Side-chain swaps in a minibinder for a bacterial PIN domain protein

The target is a bacterial PIN domain-containing protein, or one domain of it: MMKILLDTHIAIWSVLDSEKLSDKARAIILDTDNEIYYSAASVWEITIKHMAHPEIFLFSGAHLEKGCEENGFQSLPICNKHAAELETLVRPQNAPPHKDPFDRMLLAQAKSEGMKFLTHDTLIPYYNEPFVISV

The starting minibinder, which is the first template: MERIYELIAIIRALKASGSNDPRLFRELVRALRLVKRELRDAGNEDALYYLKRIMKKVRDKVKKNENAKFTEEDLDEMMSDAKVIEEYINEED

The predicted pose of the binder on its target:
């Protein structure tokens, strides 16, 4: 039994049953022995994007929350220990820049909670964290 | 809004289809997670025992990842266990 935190794109693709969701990600999510989590950080990120461009980005944070709940994914709130965990995330000096504060928070949450982190992001592996699962 | 009735309907659809329909399989996984949450929230450990039996059958099919489809016996046992879960839920009323 694994506890799995989804990055924002994986959560969206799961909710929408998108063909962008890889077979590897599908198998992990379909395994009923896995507990699947989605973060308040993802809902926050999508809410900001929707508010900034409401006529272009029709998918809201509320849509993400509702879809995740209807898939039986468990919500993960942000706690102080998650924010403090950011200090432990280290990137090699010549790694490509990573400026996404929501992805950094998701990674910190997964580390703090002892979860695996399911991600499509090509920049997250540069953190060299053993709990990251590239899909 | 009882998630158990959704689970029973999906098992019935799988029995009728006679095929390994990916949509029904995905719907089955979603329903199992939602029933699990309901039973955990209610503290219904007796019903959770039977749900875990269904979940094991589903997990075993995911791991095989082949021409895996539920046998008629698998589906009969899943339906029997789902009906037992329904009985435990109704006793909580």
């Amino acid at each position: 039994m694994m506890k799995i935190l989804l990055d924002t794109h994986i959560a969206i693709w799961s909710v929408l049953d998108s063909e962008k969701l890889s077979d590897k990600a599908r198998a992990i999510i379909l395994d009923t022995d896995n507990e699947i989590y989605y973060s308040a950080a993802s809902v926050w990120e999508i809410t900001i994007k929707h508010m900034a461009h409401p006529e272009i980005f029709l998918f809201s944070g509320a849509h993400l929350e509702k879809g995740c709940e209807e898939n039986g994914f468990q919500s993960l709130p942000i706690c102080n220990k998650h924010a403090a965990e950011l200090e432990t995330l280290v990137r090699p000096q010549n790694a490509p820049p990573h400026k996404d504060p929501f992805d950094r928070m998701l990674l910190a949450q997964a580390k703090s909670e002892g979860m695996k982190f399911l991600t499509h992001d090509t920049l997250i592996p540069y953190y060299n964290e053993p709990f990251v699962i590239s899909v | 809004m009882e998630r158990i009735y959704e689970l029973i309907a999906i098992i019935r659809a799988l029995k009728a289809s006679g095929s390994n329909d990916p949509r029904l399989f995905r719907e089955l996984v979603r329903a199992l997670r939602l029933v699990k949450r309901e039973l955990r929230d209610a503290g219904n450990e007796d019903a959770l025992y039977y749900l875990k039996r269904i979940m094991k059958k589903v997990r075993d099919k995911v791991k095989k990842n082949e021409n895996a489809k539920f046998t008629e016996e698998d589906l009969d046992e899943m339906m029997s266990d789902a009906k037992v879960i329904e009985e435990y839920i109704n006793e909580e009323d």

Every structure and effect here comes from comparing computed models, and none from measurement.

Tighter or looser binding after swapping the binder's Leu34 to Met?

Prediction: Looser. Leu34, on the binder's second helix, rests against the target's Glu70 and Gly72, while Met reaches only Glu70. The binder's Lys36 gains a salt bridge to the target's Glu35, but the template stays. The flexible Met may fit less snugly while offering no charge to complement the glutamate.

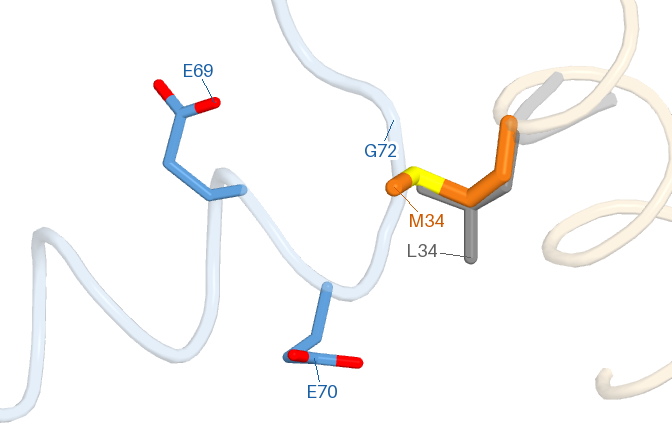
Leu34 to Met near Glu69, Glu70 and Gly72, with the old side chain gray, the new one orange and the target's residues blue. The close-ups each come from a single predicted structure, whose polar contacts are dashed; a bond that most other predictions lack is treated as absent in the text.

Is Lys36 to Ile a swap I'd regret ordering, binding-wise?

Prediction: Probably, as binding gets worse. Lys36, also on the second helix, only grazes the target's Glu35, and Ile makes no lasting contact. A positive charge near that acid may help even without a steady salt bridge. The swap is dropped.

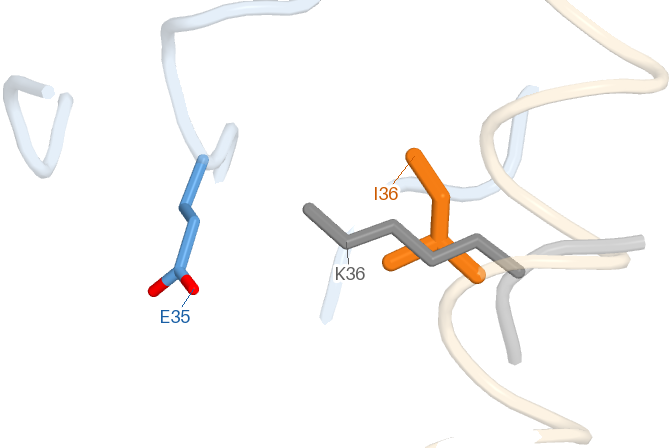
Lys36 to Ile beside the target's Glu35.

After Arg33 to Leu, how well does this binder bind?

Prediction: Probably less well than the template, which stays. From the second helix, Arg33 hydrogen-bonds to the target's backbone at Ile29, Asp31 and Asn34 and lies against Gly72. Leu cannot make those bonds and touches only Ile29. The binder shifts, and its Lys36 takes over the bonds to Asp31 and Asn34, while its Val29 and Arg30 lose contacts. Arg33 seems to hold the helix in position.

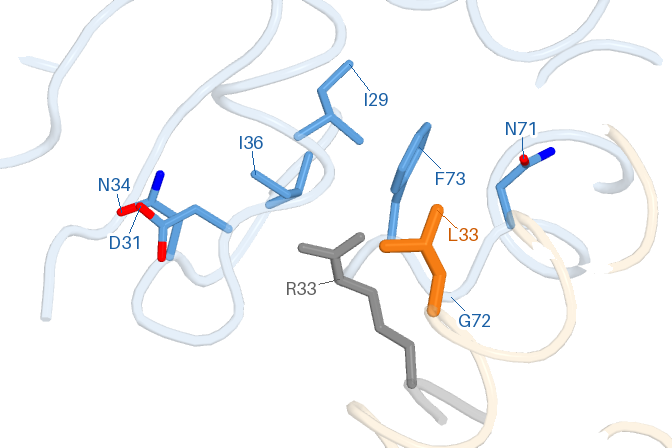
Arg33 to Leu among the target's Ile29, Asp31, Asn34 and Gly72.

Does binding tighten or loosen with the binder's Arg26 to Phe?

Prediction: It loosens. This second-helix arginine forms a salt bridge with the target's Asp17, though it also sits near the like-charged Arg26 of the target. Phe gives up the bridge and leans on the target's Leu30, apparently too little in return, even with a new salt bridge from the binder's Arg3 to the target's Glu70. The template stays.

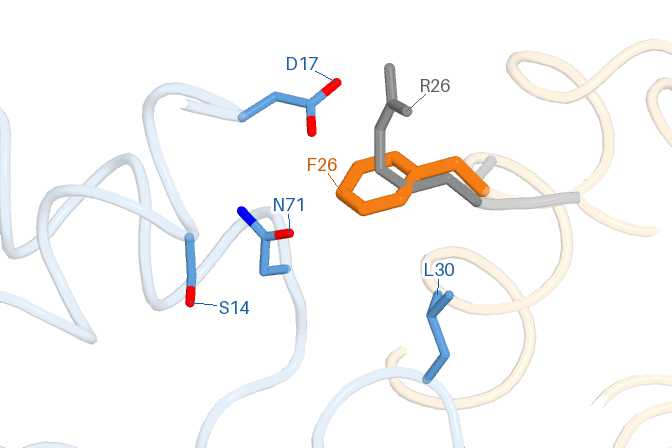
Arg26 to Phe near the target's Ser14, Asp17, Leu30 and Asn71.

Would I regret ordering Val29 to Ile, Leu34 to Ile and Arg40 to Tyr together?

Prediction: Very likely, as binding gets far worse. In the template, these second-helix residues meet the target at Leu30 and Thr32 (Val29), Glu70 and Gly72 (Leu34), and Glu35 (Arg40). The variant cannot be placed reliably on the target, so there are no new contacts to read and no single swap to blame. All three are dropped.

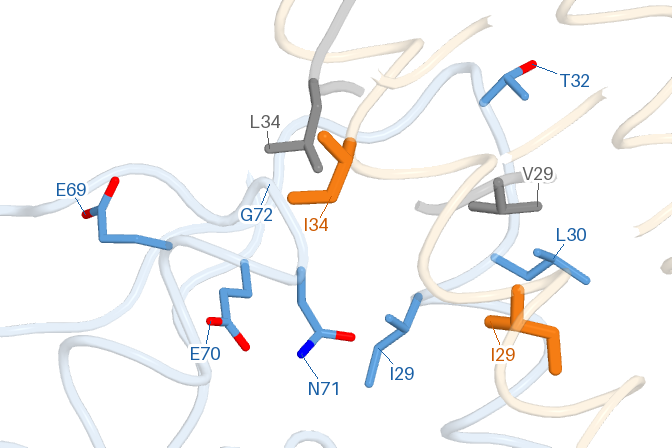
Leu34 to Ile and Val29 to Ile, with the target's Leu30, Thr32, Glu70 and Gly72.

How well does the binder hold on after Arg40 to Leu and Met55 to Ala?

Prediction: Probably less well than the template. Leu40 loses the salt bridge to the target's Glu35. On the third helix, Met55 lies against the target's Thr32 and shares a backbone hydrogen bond with it, whereas the short Ala hardly reaches it. Either loss could matter, and neither swap is kept.

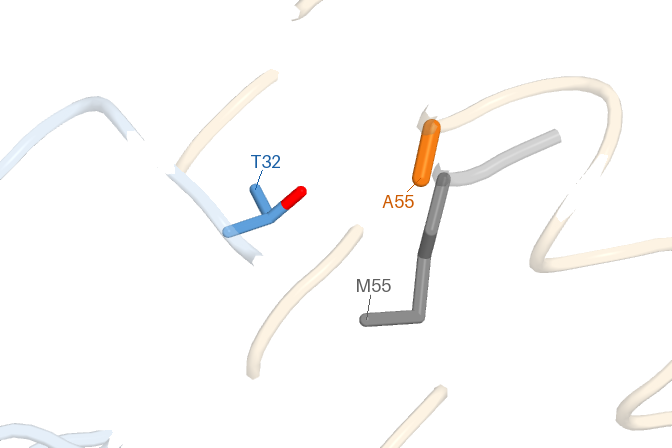
Met55 to Ala beside the target's Thr32.

Tighter or looser after Val29 to Thr?

Prediction: Looser, so Val stays. Thr has much the same shape and still touches the target's Leu30 and Thr32, but its hydroxyl may be a poor match for the greasy leucine. Elsewhere a few contacts form, while hydrogen bonds vanish between the binder's Arg37 and the target's Phe73, and between the binder's Met55 and Thr32.

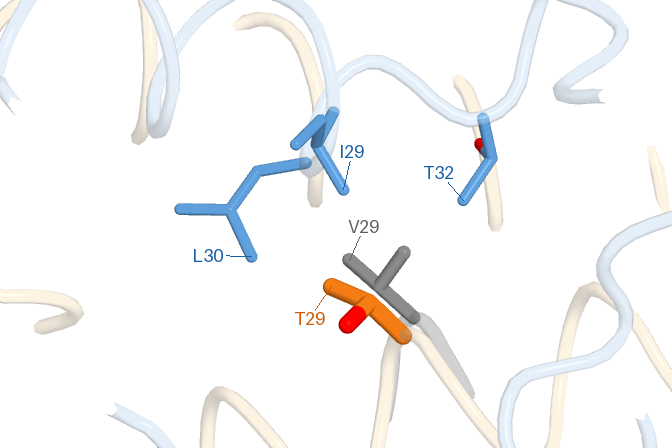
Val29 to Thr against the target's Ile29, Leu30 and Thr32.

Will I be sorry to have ordered Phe25 to His?

Prediction: No, it improves binding, and this variant becomes the template. The local contacts do not explain why: Phe25, on the second helix, sits against the target's Leu30, and His only brushes it. The gain may come from small adjustments elsewhere, since the binder's Arg3 and Lys36 form salt bridges to the target's Glu70 and Glu35, and its Val58 meets Thr32.

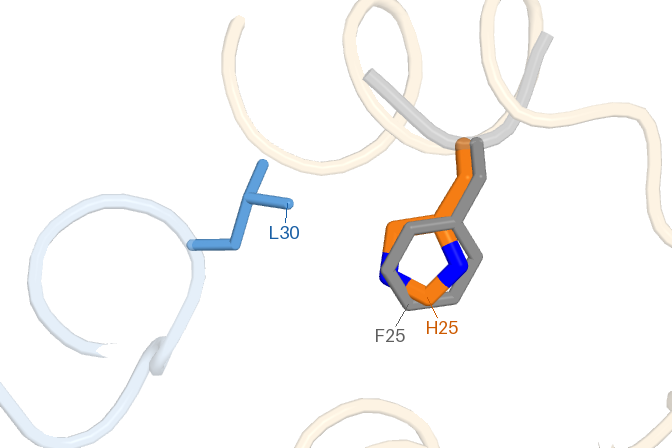
Phe25 to His beside the target's Leu30.

After Arg26 to Trp, Arg30 to Ser and Leu34 to Lys, how well does this binder bind?

Prediction: Probably better than before, and all three swaps join the template. Trp26 gives up the salt bridge to the target's Asp17 but spreads across its Ser14, Leu21, Arg26, Ile29 and Leu30, and hydrogen-bonds to Asn71. Its broad ring and NH group offer reach and bonding that Phe lacks.

Arg30, also on the second helix, had come to pair with the target's Glu70 and touch Asn71; the small Ser bonds to the Asn71 backbone instead. Lys34 lets go of Gly72 and takes over Glu70, with a salt bridge and a backbone hydrogen bond. The swaps look complementary, but their shares cannot be separated.

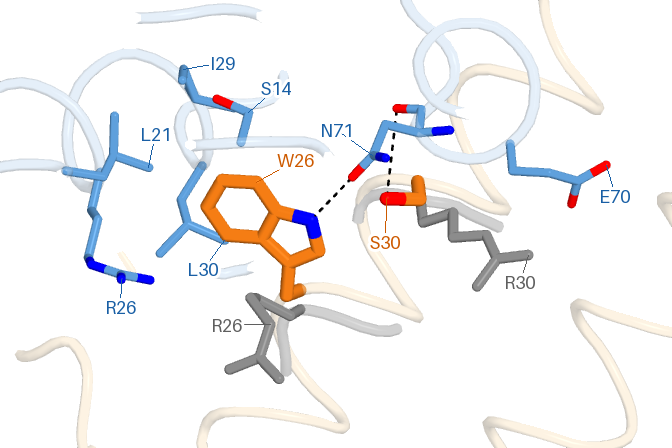
Arg26 to Trp and Arg30 to Ser, with the target's Ser14, Leu21, Arg26, Ile29, Leu30, Glu70 and Asn71.

Is binding tighter or looser with Lys63 to Arg?

Prediction: Tighter, and Arg63 is carried forward. Lys63, on the third helix, has no stable partner, whereas Arg forms salt bridges with both Asp31 and Asp33 on a target loop. The binder's Arg59 releases Asp31 as this happens. Since the charge is unchanged, the advantage probably lies in arginine's reach and its broad tip, which can engage two acids.

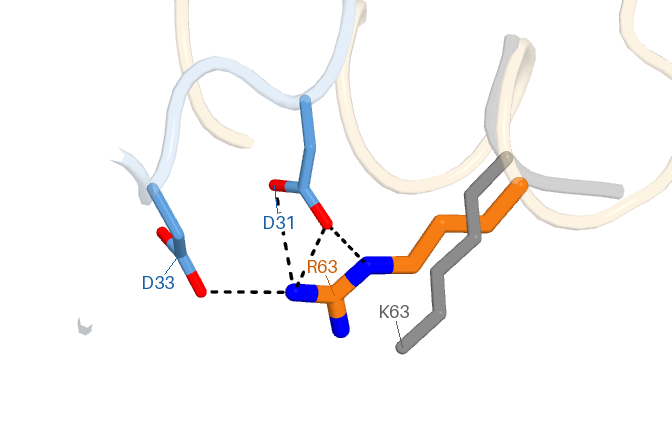
Lys63 to Arg facing the target's Asp31 and Asp33.

Is Val29 to Ile with Met55 to Lys an order I'd regret?

Prediction: Very likely, as binding gets far worse, and the template stays. The contacts say little about why. Ile29 still meets the target's Leu30 and Thr32, Lys55 keeps the contacts Met had with Thr32, and only the binder's Val58 loses touch with that threonine. Ile29 appears in both large setbacks so far, which suggests crowding, but it never comes alone.

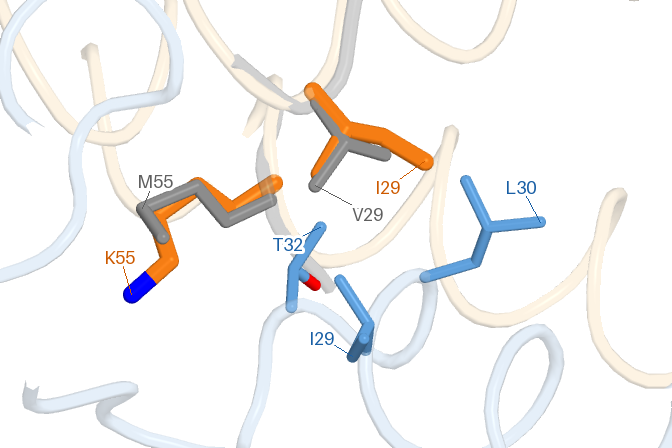
Val29 to Ile and Met55 to Lys around the target's Ile29, Leu30 and Thr32.

How does binding fare after Arg3 to His, Met55 to Glu and Lys56 to Gln?

Prediction: Probably less well than before, so none is kept. His3, on the first helix, loses the salt bridge to the target's Glu70. On the third helix, Glu55 still holds the target's Thr32, Gln56 loses a faint contact with it, and Arg59 trades its salt bridge with Asp33 for contacts with Asp31 and Thr32. Together the swaps make the binder less positive, which may suit this acidic surface poorly.

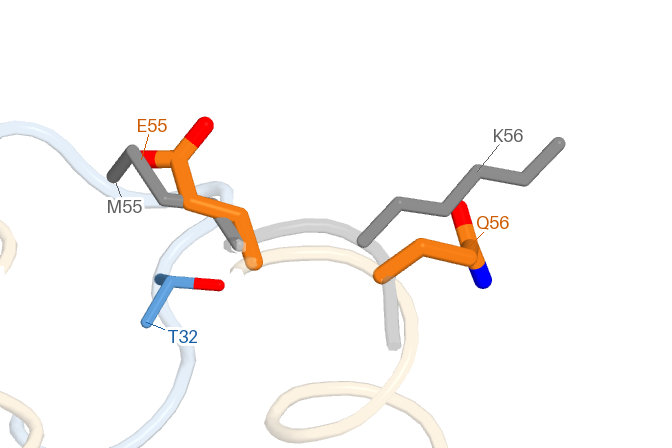
Met55 to Glu and Lys56 to Gln near the target's Thr32.

Tighter or looser after Val29 to Leu, Ser30 to Phe and Arg37 to Gly?

Prediction: Much looser, with no dependable bound arrangement, and the template stays. Larger side chains replace Val29, against the target's Leu30 and Thr32, and Ser30, against Asn71. Gly removes the second-helix arginine that pairs with the target's Glu69 and bonds to the Phe73 backbone. Crowding, lost bonds or a helix weakened by glycine could each contribute.

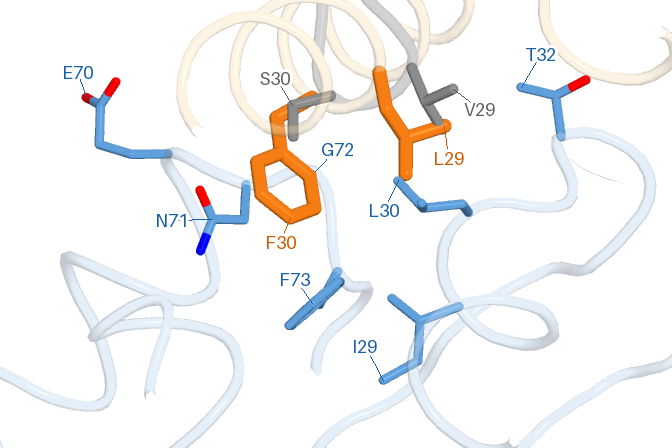
Ser30 to Phe and Val29 to Leu, with the target's Leu30, Thr32, Glu70 and Asn71.

Would I regret ordering Lys34 to Glu?

Prediction: Probably, as binding gets worse. Glu still touches the target's Glu70 but loses the salt bridge and backbone hydrogen bond that Lys made, and the binder's Arg3 loses its bridge to Glu70 too. Repulsion between the two acids is the likely cause. Lys34 stays, and this single swap supports its value in the template.

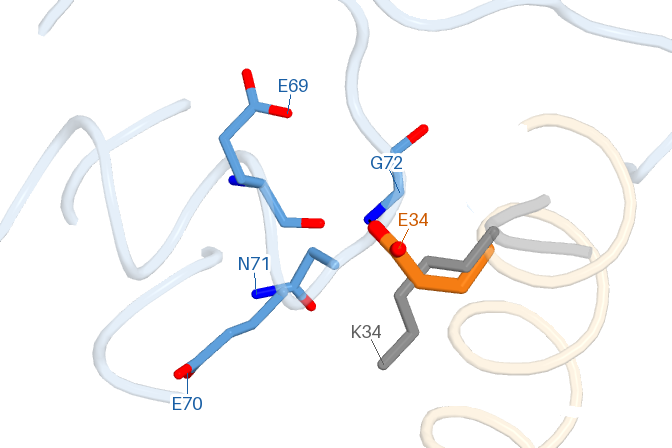
Lys34 to Glu beside the target's Glu69, Glu70, Asn71 and Gly72.

After Ser17 to Ala and Arg40 to Lys, how well does this binder bind?

Prediction: Probably about as well as before, and the template is unchanged. Binder position 17, on the first helix, stays clear of the target either way. Lys40 keeps the positive charge but loses the salt bridge to the target's Glu35, so that bridge appears dispensable here.

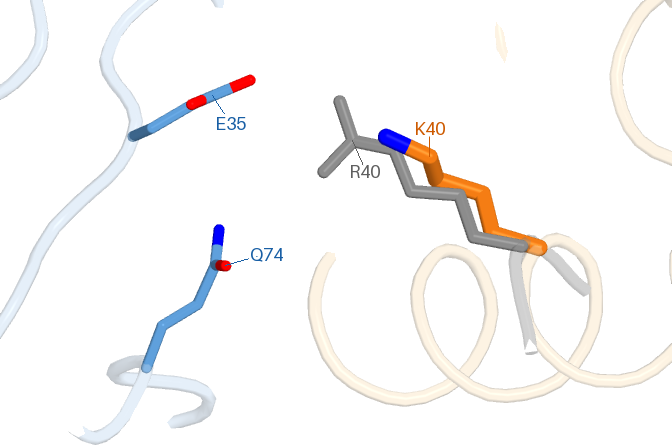
Arg40 to Lys near the target's Glu35 and Gln74.

Does binding tighten or loosen with Ser19 to Glu and Asn67 to Val?

Prediction: It tightens, and both swaps are kept. Both sit in binder loops, where neither original residue has a steady partner on the target. Glu19 has none either, but Val67 settles against the target's Leu30, while the binder's Val62 gains contact with Ala27. The added nonpolar contact is a plausible explanation, though Val67 is not tested alone.

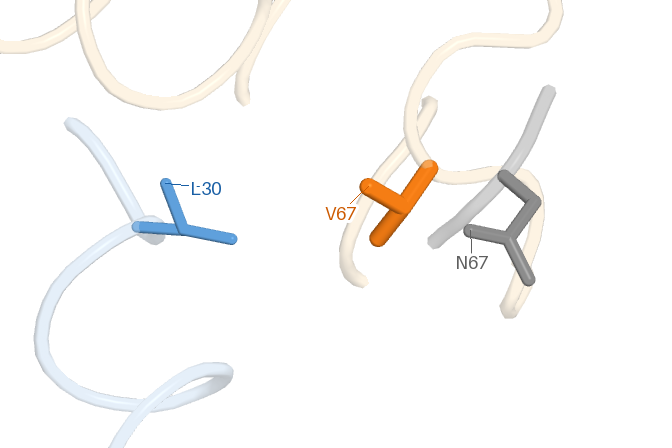
Asn67 to Val beside the target's Leu30.

The best design overall carries Ser19 to Glu, Phe25 to His, Arg26 to Trp, Arg30 to Ser, Leu34 to Lys, Lys63 to Arg and Asn67 to Val. Its interface is modelled with confidence, and it is predicted to bind far better than the start.

Its sequence: MERIYELIAIIRALKASGENDPRLHWELVSALRKVKRELRDAGNEDALYYLKRIMKKVRDKVRKNEVAKFTEEDLDEMMSDAKVIEEYINEED

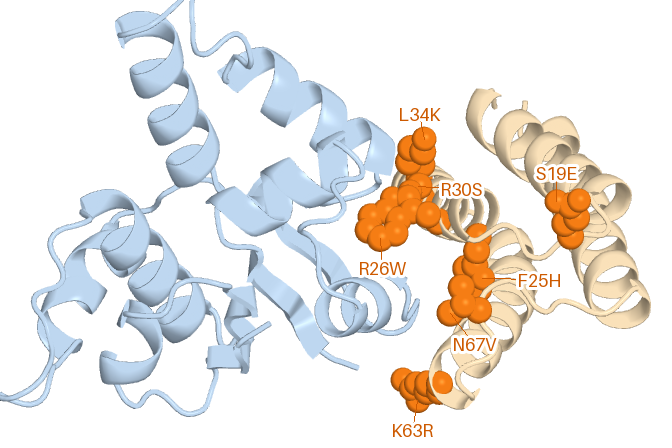
The whole final complex, with the target pale blue, the binder pale orange and the side chains that differ from the start as orange spheres.

What does this target want from a binder? The predictions favor nonpolar cover for the target's Leu30 and Thr32, supplied by the binder's Val29, Met55, Val58, Val62 and Val67, with the broad Trp26 alongside and a small Ser30 against the target's Asn71. The binder's Arg33 appears to anchor the second helix through hydrogen bonds to the target's backbone.

Around that center they favor positive side chains facing the target's acids: Arg3 and Lys34 for Glu70, Arg37 for Glu69, Arg23 for Asp17, Arg59 for Asp33, and Arg63 for both Asp31 and Asp33. A salt bridge from binder position 40 looks optional.

On the binder, the predictions argue against an acid at 34, Leu at 33, Ile at 36, Thr at 29 and Phe in place of Arg26. Enlarging Val29 or replacing Met55 also looks risky, although those swaps always come with others. Every design with a larger side chain at 29 is predicted to bind far worse than its template.